# Designing a nanobody against FliT

The target is the flagellar protein FliT from Pseudomonadota: MNSLELISLYENVAVITGNMLEAARSGNWELLEQLENDCSSRVQTIRESEIPFDLPADMRDKKVRIIKKILADDKEIRDITEPWMAQLSDLMKNSSTNRKLSNAYGAGSSA

The starting nanobody, numbered sequentially along its chain, is: QVQLVETGGGLVQTGGSLRLSCKASGRTDSINKMGWFRQAPGKERDFVAKISLRYGVLTYADSVKGRFTISRDNASNMVYLLMNNLKPEDTAVYYCAALVNPGLYGLRPEDYDYWGQGTQVTVSS

Computed backbone of the complex, before any changes:
Amino acid sequence: MNSLELISLYENVAVITGNMLEAARSGNWELLEQLENDCSSRVQTIRESEIPFDLPADMRDKKVRIIKKILADDKEIRDITEPWMAQLSDLMKNSSTNRKLSNAYGAGSSA
Amino acid sequence: QVQLVETGGGLVQTGGSLRLSCKASGRTDSINKMGWFRQAPGKERDFVAKISLRYGVLTYADSVKGRFTISRDNASNMVYLLMNNLKPEDTAVYYCAALVNPGLYGLRPEDYDYWGQGTQVTVSS
């Protein structure tokens, strides 16, 4: 694998994470999961294929920008989903007396 | 290696509720999805519910939708299954499972890498 092929793999991941963010914003949880599986498979390909070598400075800078975008998308998606997950988990830890409340906070019903 | 321990099983009347808990320990940062499966006597392990751990996407078997709720507490490495409106056909051994490979959807038992020993749930008429 050469430097251009490696950068292209990162660019493809960034496209997928952008689509994942749009899925999260629109509440399309099934699509988000499908895209997550695809994203994870491509990230695994990068890990298995990435050879330790020095990239030219312009390619290294481009890789860093792409990774920052991927991580920013990931954080925005988690910011959408994590508050709901934490709230539901807290209710379920005290479960028997609070099980009716978990239905009231059912983000799954809106997803 | 990942170790999973289920708790919360027991005997309950039809219409009742139980909460199952699954504590994960070991290399838990490698886990991509966690799920619950159940096995009635003489049957195969059937999918119940899963959670994708990065974004919290939830998936349920049709037979439990609207009655069961899965969630995760990341801080304690706990996964919960709240089971409401239980029916005799929910009687089974319930297993917690962990899936490492992020490319697998986690709908089949063979997708999962680690399993707990199971906890019995019995729903009486």

All structures and binding changes here are computed predictions, not measurements.

## CDR3 near the target's N37

Problem: Is L104T worth pursuing for binding?

Solution: Yes, it is predicted to bind better and becomes the incumbent, the best design so far. Leucine and the smaller, polar threonine both only graze the target's N37, so the contacts do not explain the gain.

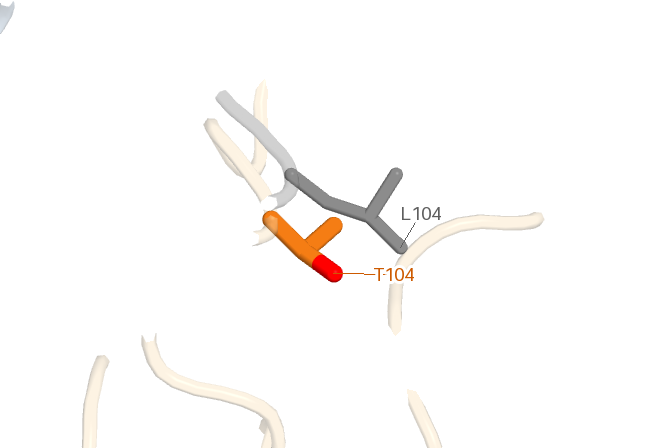
L104T, with no target residue near enough to draw; close-ups show old side chains gray, new ones orange and target residues blue. These views use one predicted model apiece and draw its polar contacts as dashes; the text follows the consensus of the predictions, so the two can differ.

## CDR2 and CDR1 against the target's helices

Problem: Would K50N+Y55I be a step backward?

Solution: Yes, predicted binding worsens sharply. In the incumbent's CDR2, K50 forms a salt bridge with the target's E33. Binder Y55 packs against target M20, L32, E36, D74, I77 and R78, and hydrogen-bonds to D74. The variant cannot be placed reliably. Losing either the charge or the hydroxyl-bearing ring could be responsible.

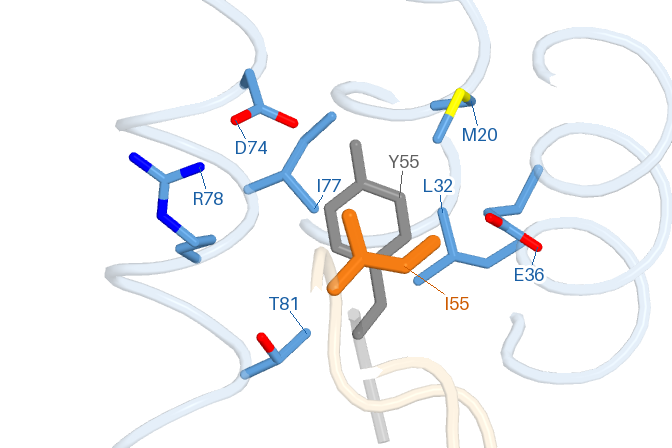
Y55I with target M20, L32, E36, D74, I77, R78 and T81.

Problem: Could you check whether I51W+L58W is a better binder than the incumbent?

Solution: No, it is predicted to be far poorer. Both original CDR2 residues skim the target's M85, and L58 also brushes target L88. No dependable pose emerges for the variant. Two bulky tryptophans may crowd the interface or distort the loop, but neither can be blamed individually.

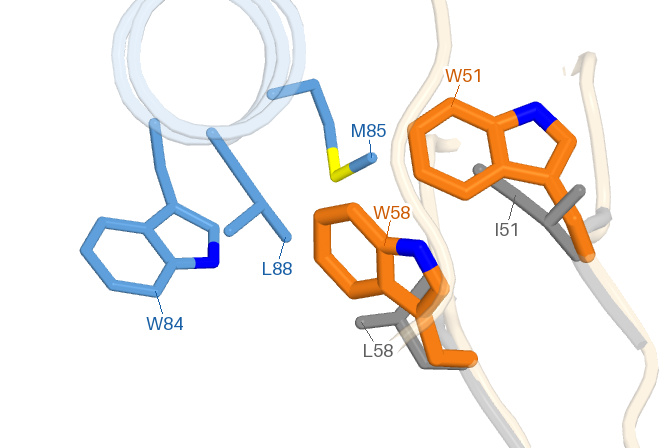
I51W+L58W laid onto the earlier pose, with target W84, M85 and L88.

Problem: Up, down or flat: how does K33Y affect binding?

Solution: Far down, the prediction says. The binder's K33, in CDR1, hydrogen-bonds to the target's N37; with tyrosine, the binder's placement becomes uncertain. A flexible, positive side chain probably suits this acidic stretch of the target better than a neutral ring.

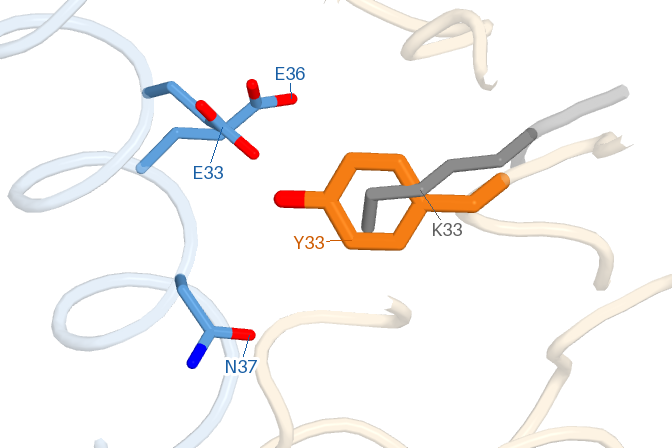
K33Y with target E33, E36 and N37.

Problem: Does L58F make this a weaker binder?

Solution: Yes, weaker in the model. Where leucine only brushes target M85 and L88, phenylalanine packs against target W84 and M85. But the pose shifts: binder Y55 loses its packing on target L32, and framework R19 loses a hydrogen bond to the backbone of target K93. The local gain seems to cost more elsewhere.

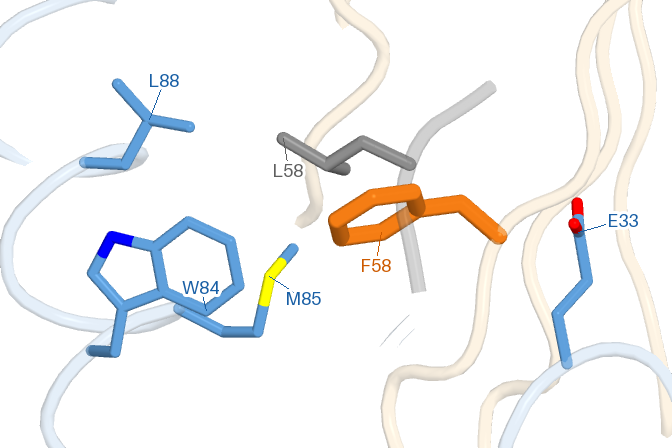
L58F with target E33, W84, M85 and L88.

Problem: Is L58P worth pursuing?

Solution: No, it is expected to bind worse. Proline trades leucine's light contacts for a faint one with target E33. The binder shifts, breaking its K33 hydrogen bond to target N37 and its Y55 packing on target L32. With both phenylalanine and proline moving the pose, leucine may help position CDR2.

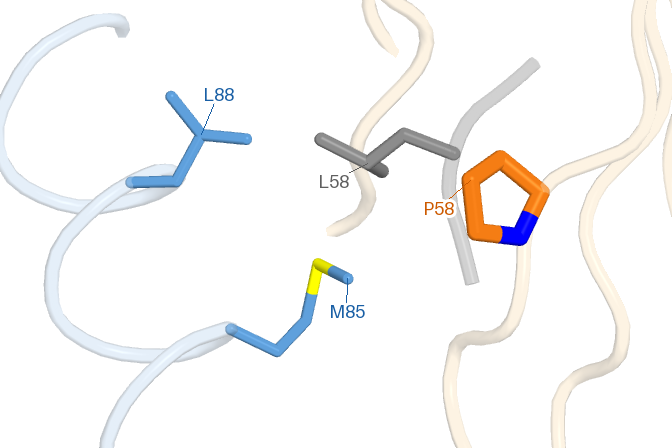
L58P with target M85 and L88.

Problem: Would K50Y+T59V set the binder back?

Solution: Yes, modelled binding falls steeply. These CDR2 mutations remove two partners of the target's E33: the K50 salt bridge and the T59 hydrogen bond. No trustworthy pose results. Both variants lacking K50 fare badly, suggesting that its charge matters, although each carries a second mutation.

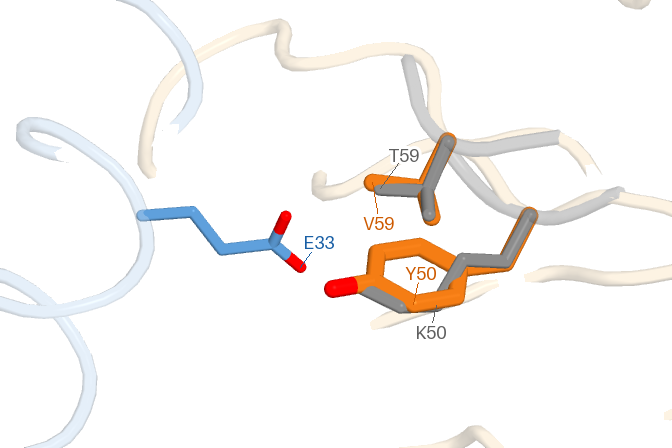
K50Y+T59V laid onto the earlier pose, with target E33.

## CDR3 near the target's S40

Problem: Is G103H a better binder than the incumbent?

Solution: No, it is a poorer one by prediction. Glycine lies lightly against target N37, S40 and S41, whereas histidine packs on target S40 and Q44. The pose shifts, and binder Y55 again loses target L32. Making room for the ring may unseat CDR2.

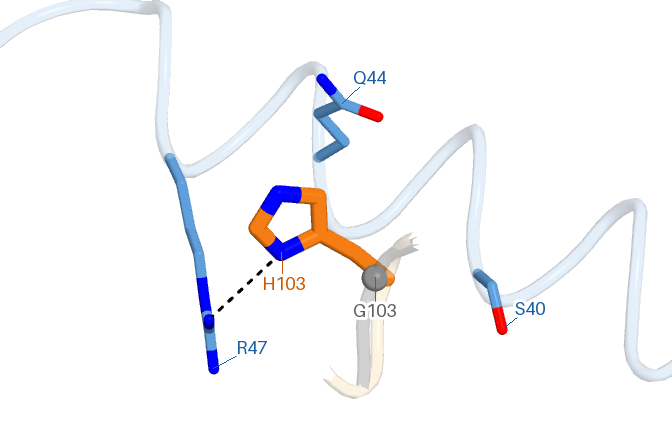
G103H with target S40, Q44 and R47, the old binder laid onto the new pose.

Problem: Up, down or flat: what does P102G+Y105D do to binding?

Solution: Far up in the prediction, and this variant, which retains T104, becomes the incumbent. Binder P102 packs on target S40 and hydrogen-bonds to it through the backbone, while Y105 packs on target N37. Their replacements make only glancing contacts, and binder R19 stops packing on target K93. These losses do not explain the gain. A smaller, more flexible CDR3 may let the binder settle better, but neither mutation can take sole credit.

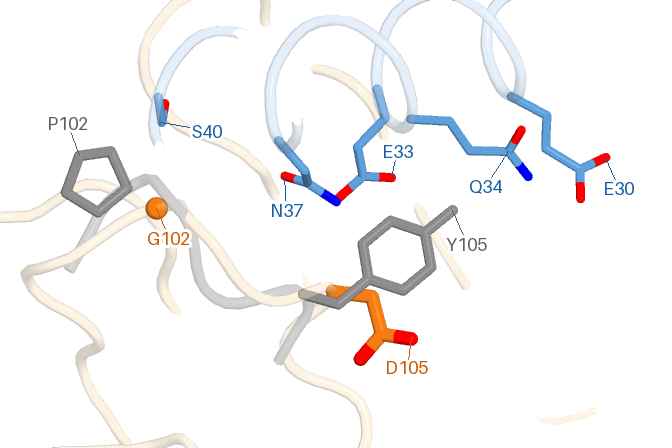
P102G+Y105D with target E30, E33, Q34, N37 and S40.

## CDR2 and CDR3 around the target's E33 and N37

Problem: Does S52L weaken binding?

Solution: No, it is predicted to strengthen it, and the variant becomes the incumbent. Serine in CDR2 hydrogen-bonds to target E33; leucine instead packs on target E33 and E36. Binder N32 gains a hydrogen bond to E36, and binder R54 gains packing on target R78. Glutamates have nonpolar stems, and covering them plausibly outweighs the lost hydrogen bond.

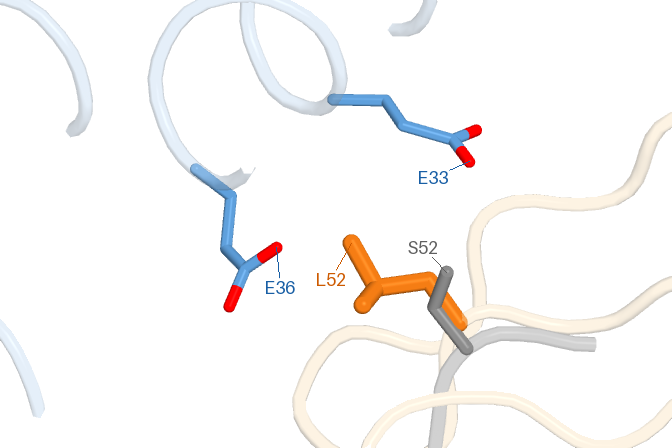
S52L with target E33 and E36.

Problem: Is the reversal T104L worth pursuing?

Solution: Not for binding, which is computed to be about unchanged, so T104 stays. Either residue only grazes target N37, though binder D105 now hydrogen-bonds to it. Threonine's earlier advantage apparently depends on the surrounding sequence.

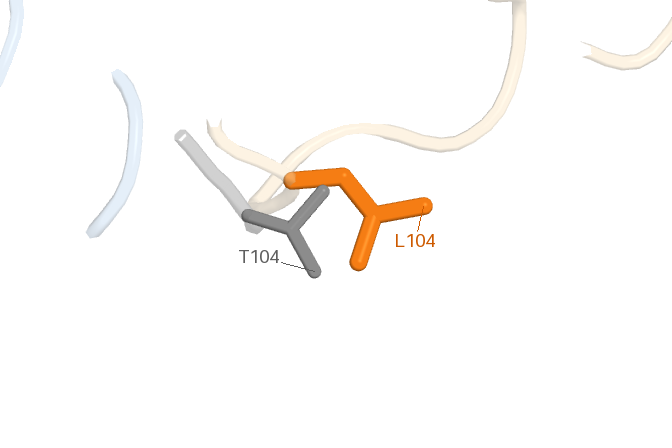
T104L, with no target residue near enough to draw.

Problem: Would L52S+N101R be a step backward?

Solution: Yes, predicted binding worsens. Serine restores the hydrogen bond to target E33 but gives up leucine's packing. In CDR3, N101 skims target Q44, while arginine finds no steady partner. The pose shifts, adding framework contacts with target L88 and K93 but undoing the binder's N32 hydrogen bond and R54 packing. Those two contacts arrived with leucine, making L52S the likelier cause.

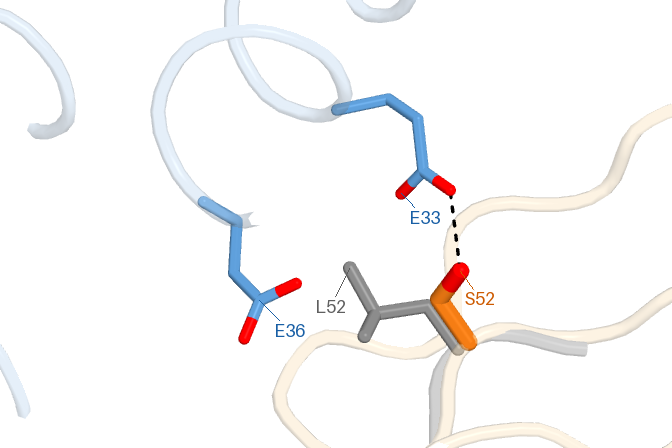
L52S with target E33 and E36.

## CDR3 near the target's Q44 and N37

Problem: Does N101M give a better binder than the incumbent?

Solution: No, they are predicted to be on par, and the incumbent stays. Methionine packs on target Q44, which asparagine only skims. This peripheral contact seems to add little.

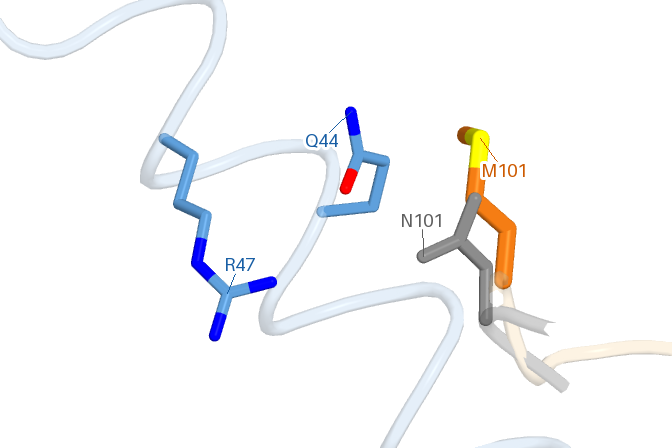
N101M with target Q44 and R47.

Problem: Up, down or flat: how does N101R alone affect binding?

Solution: Flat, according to the model, so N101 stays. Arginine loses the faint contact with target Q44, while framework Y80 gains packing on target K93. Since arginine is tolerated alone, the decline with L52S+N101R points to the loss of leucine.

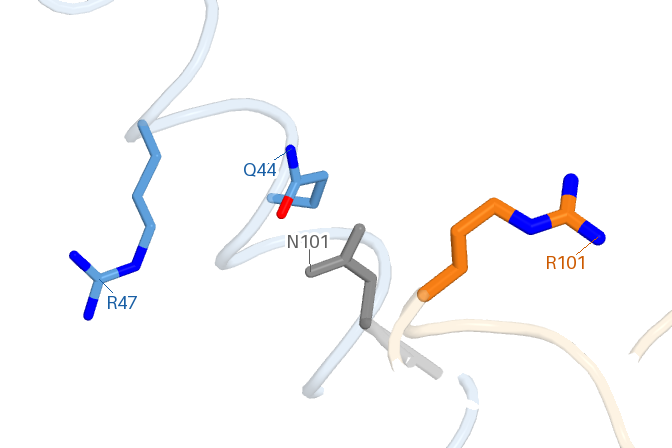
N101R with target Q44 and R47.

Problem: Does D105N make the binder weaker?

Solution: Not weaker, just about equivalent in predicted binding, and it is not adopted. Aspartate and asparagine both brush target E33 and N37, so the negative charge appears dispensable.

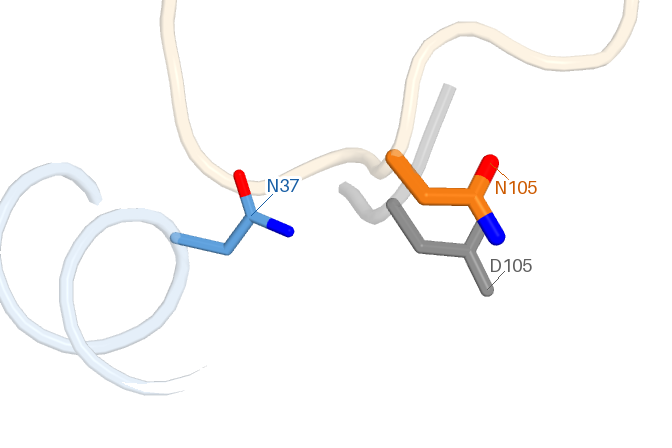
D105N with target N37.

Problem: Is D105R worth pursuing?

Solution: Not for binding; the prediction hardly moves, and D105 stays. Arginine makes the same faint contacts with target E33 and N37 despite its opposite charge. The gain from P102G+Y105D therefore probably comes from introducing glycine, removing tyrosine, or both, rather than from aspartate itself.

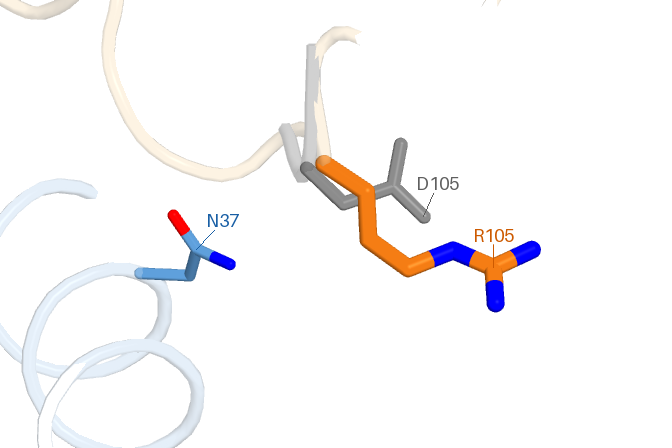
D105R with target N37.

## The whole interface

The best design carries S52L+P102G+T104+D105, that is, the mutations S52L+P102G+L104T+Y105D. It has a confidently modelled interface and is predicted to bind far better than the start.

Its sequence is: QVQLVETGGGLVQTGGSLRLSCKASGRTDSINKMGWFRQAPGKERDFVAKILLRYGVLTYADSVKGRFTISRDNASNMVYLLMNNLKPEDTAVYYCAALVNGGTDGLRPEDYDYWGQGTQVTVSS

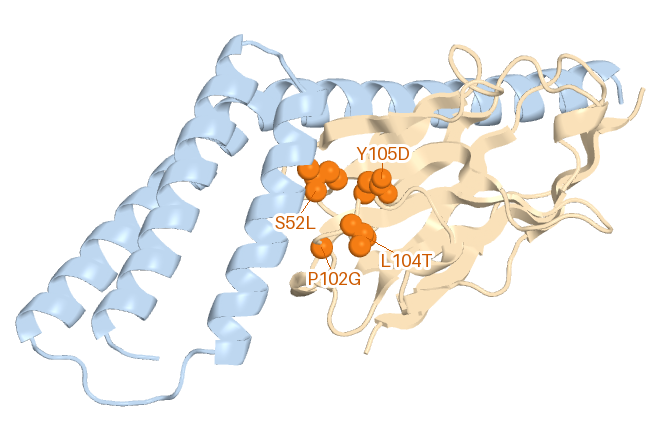
The final complex, with the target pale blue, the binder pale orange and side chains that differ from the start as orange spheres.

The predictions favor an interface centered on CDR2, with an aromatic hydrogen-bond donor at binder position 55. Tyrosine there packs among target M20, L32, E36, I77 and R78 and bonds to target D74. Nonpolar neighbors support it: binder L52 covers target E33 and E36, and binder V57 rests on target W29, L32 and E33.

The target's acidic residues appear to want positive partners. Binder K50 pairs with target E33, binder K33 with target E36, and binder R54 with target D74. Binder K33 also hydrogen-bonds to target N37, and binder N32 to target E36. Of these positions, only 33 and 52 are tested singly.

The framework supplies a second patch, seen in the models but never mutated. Binder T69, S71, Y80 and L82 pack around target M92, binder D73 forms a salt bridge with target K93, and binder R19 hydrogen-bonds to target S96 and the M92 backbone.

In CDR3, the predictions favor light contact, with glycines at 102 and 103, and tolerate varied side chains at 101, 104 and 105. They disfavor replacing the binder's K33, combinations that remove K50 or Y55, and rings at 58 or 103. Above all, they discourage gaining a local contact at the price of shifting the binder and pulling its Y55 off the target's L32.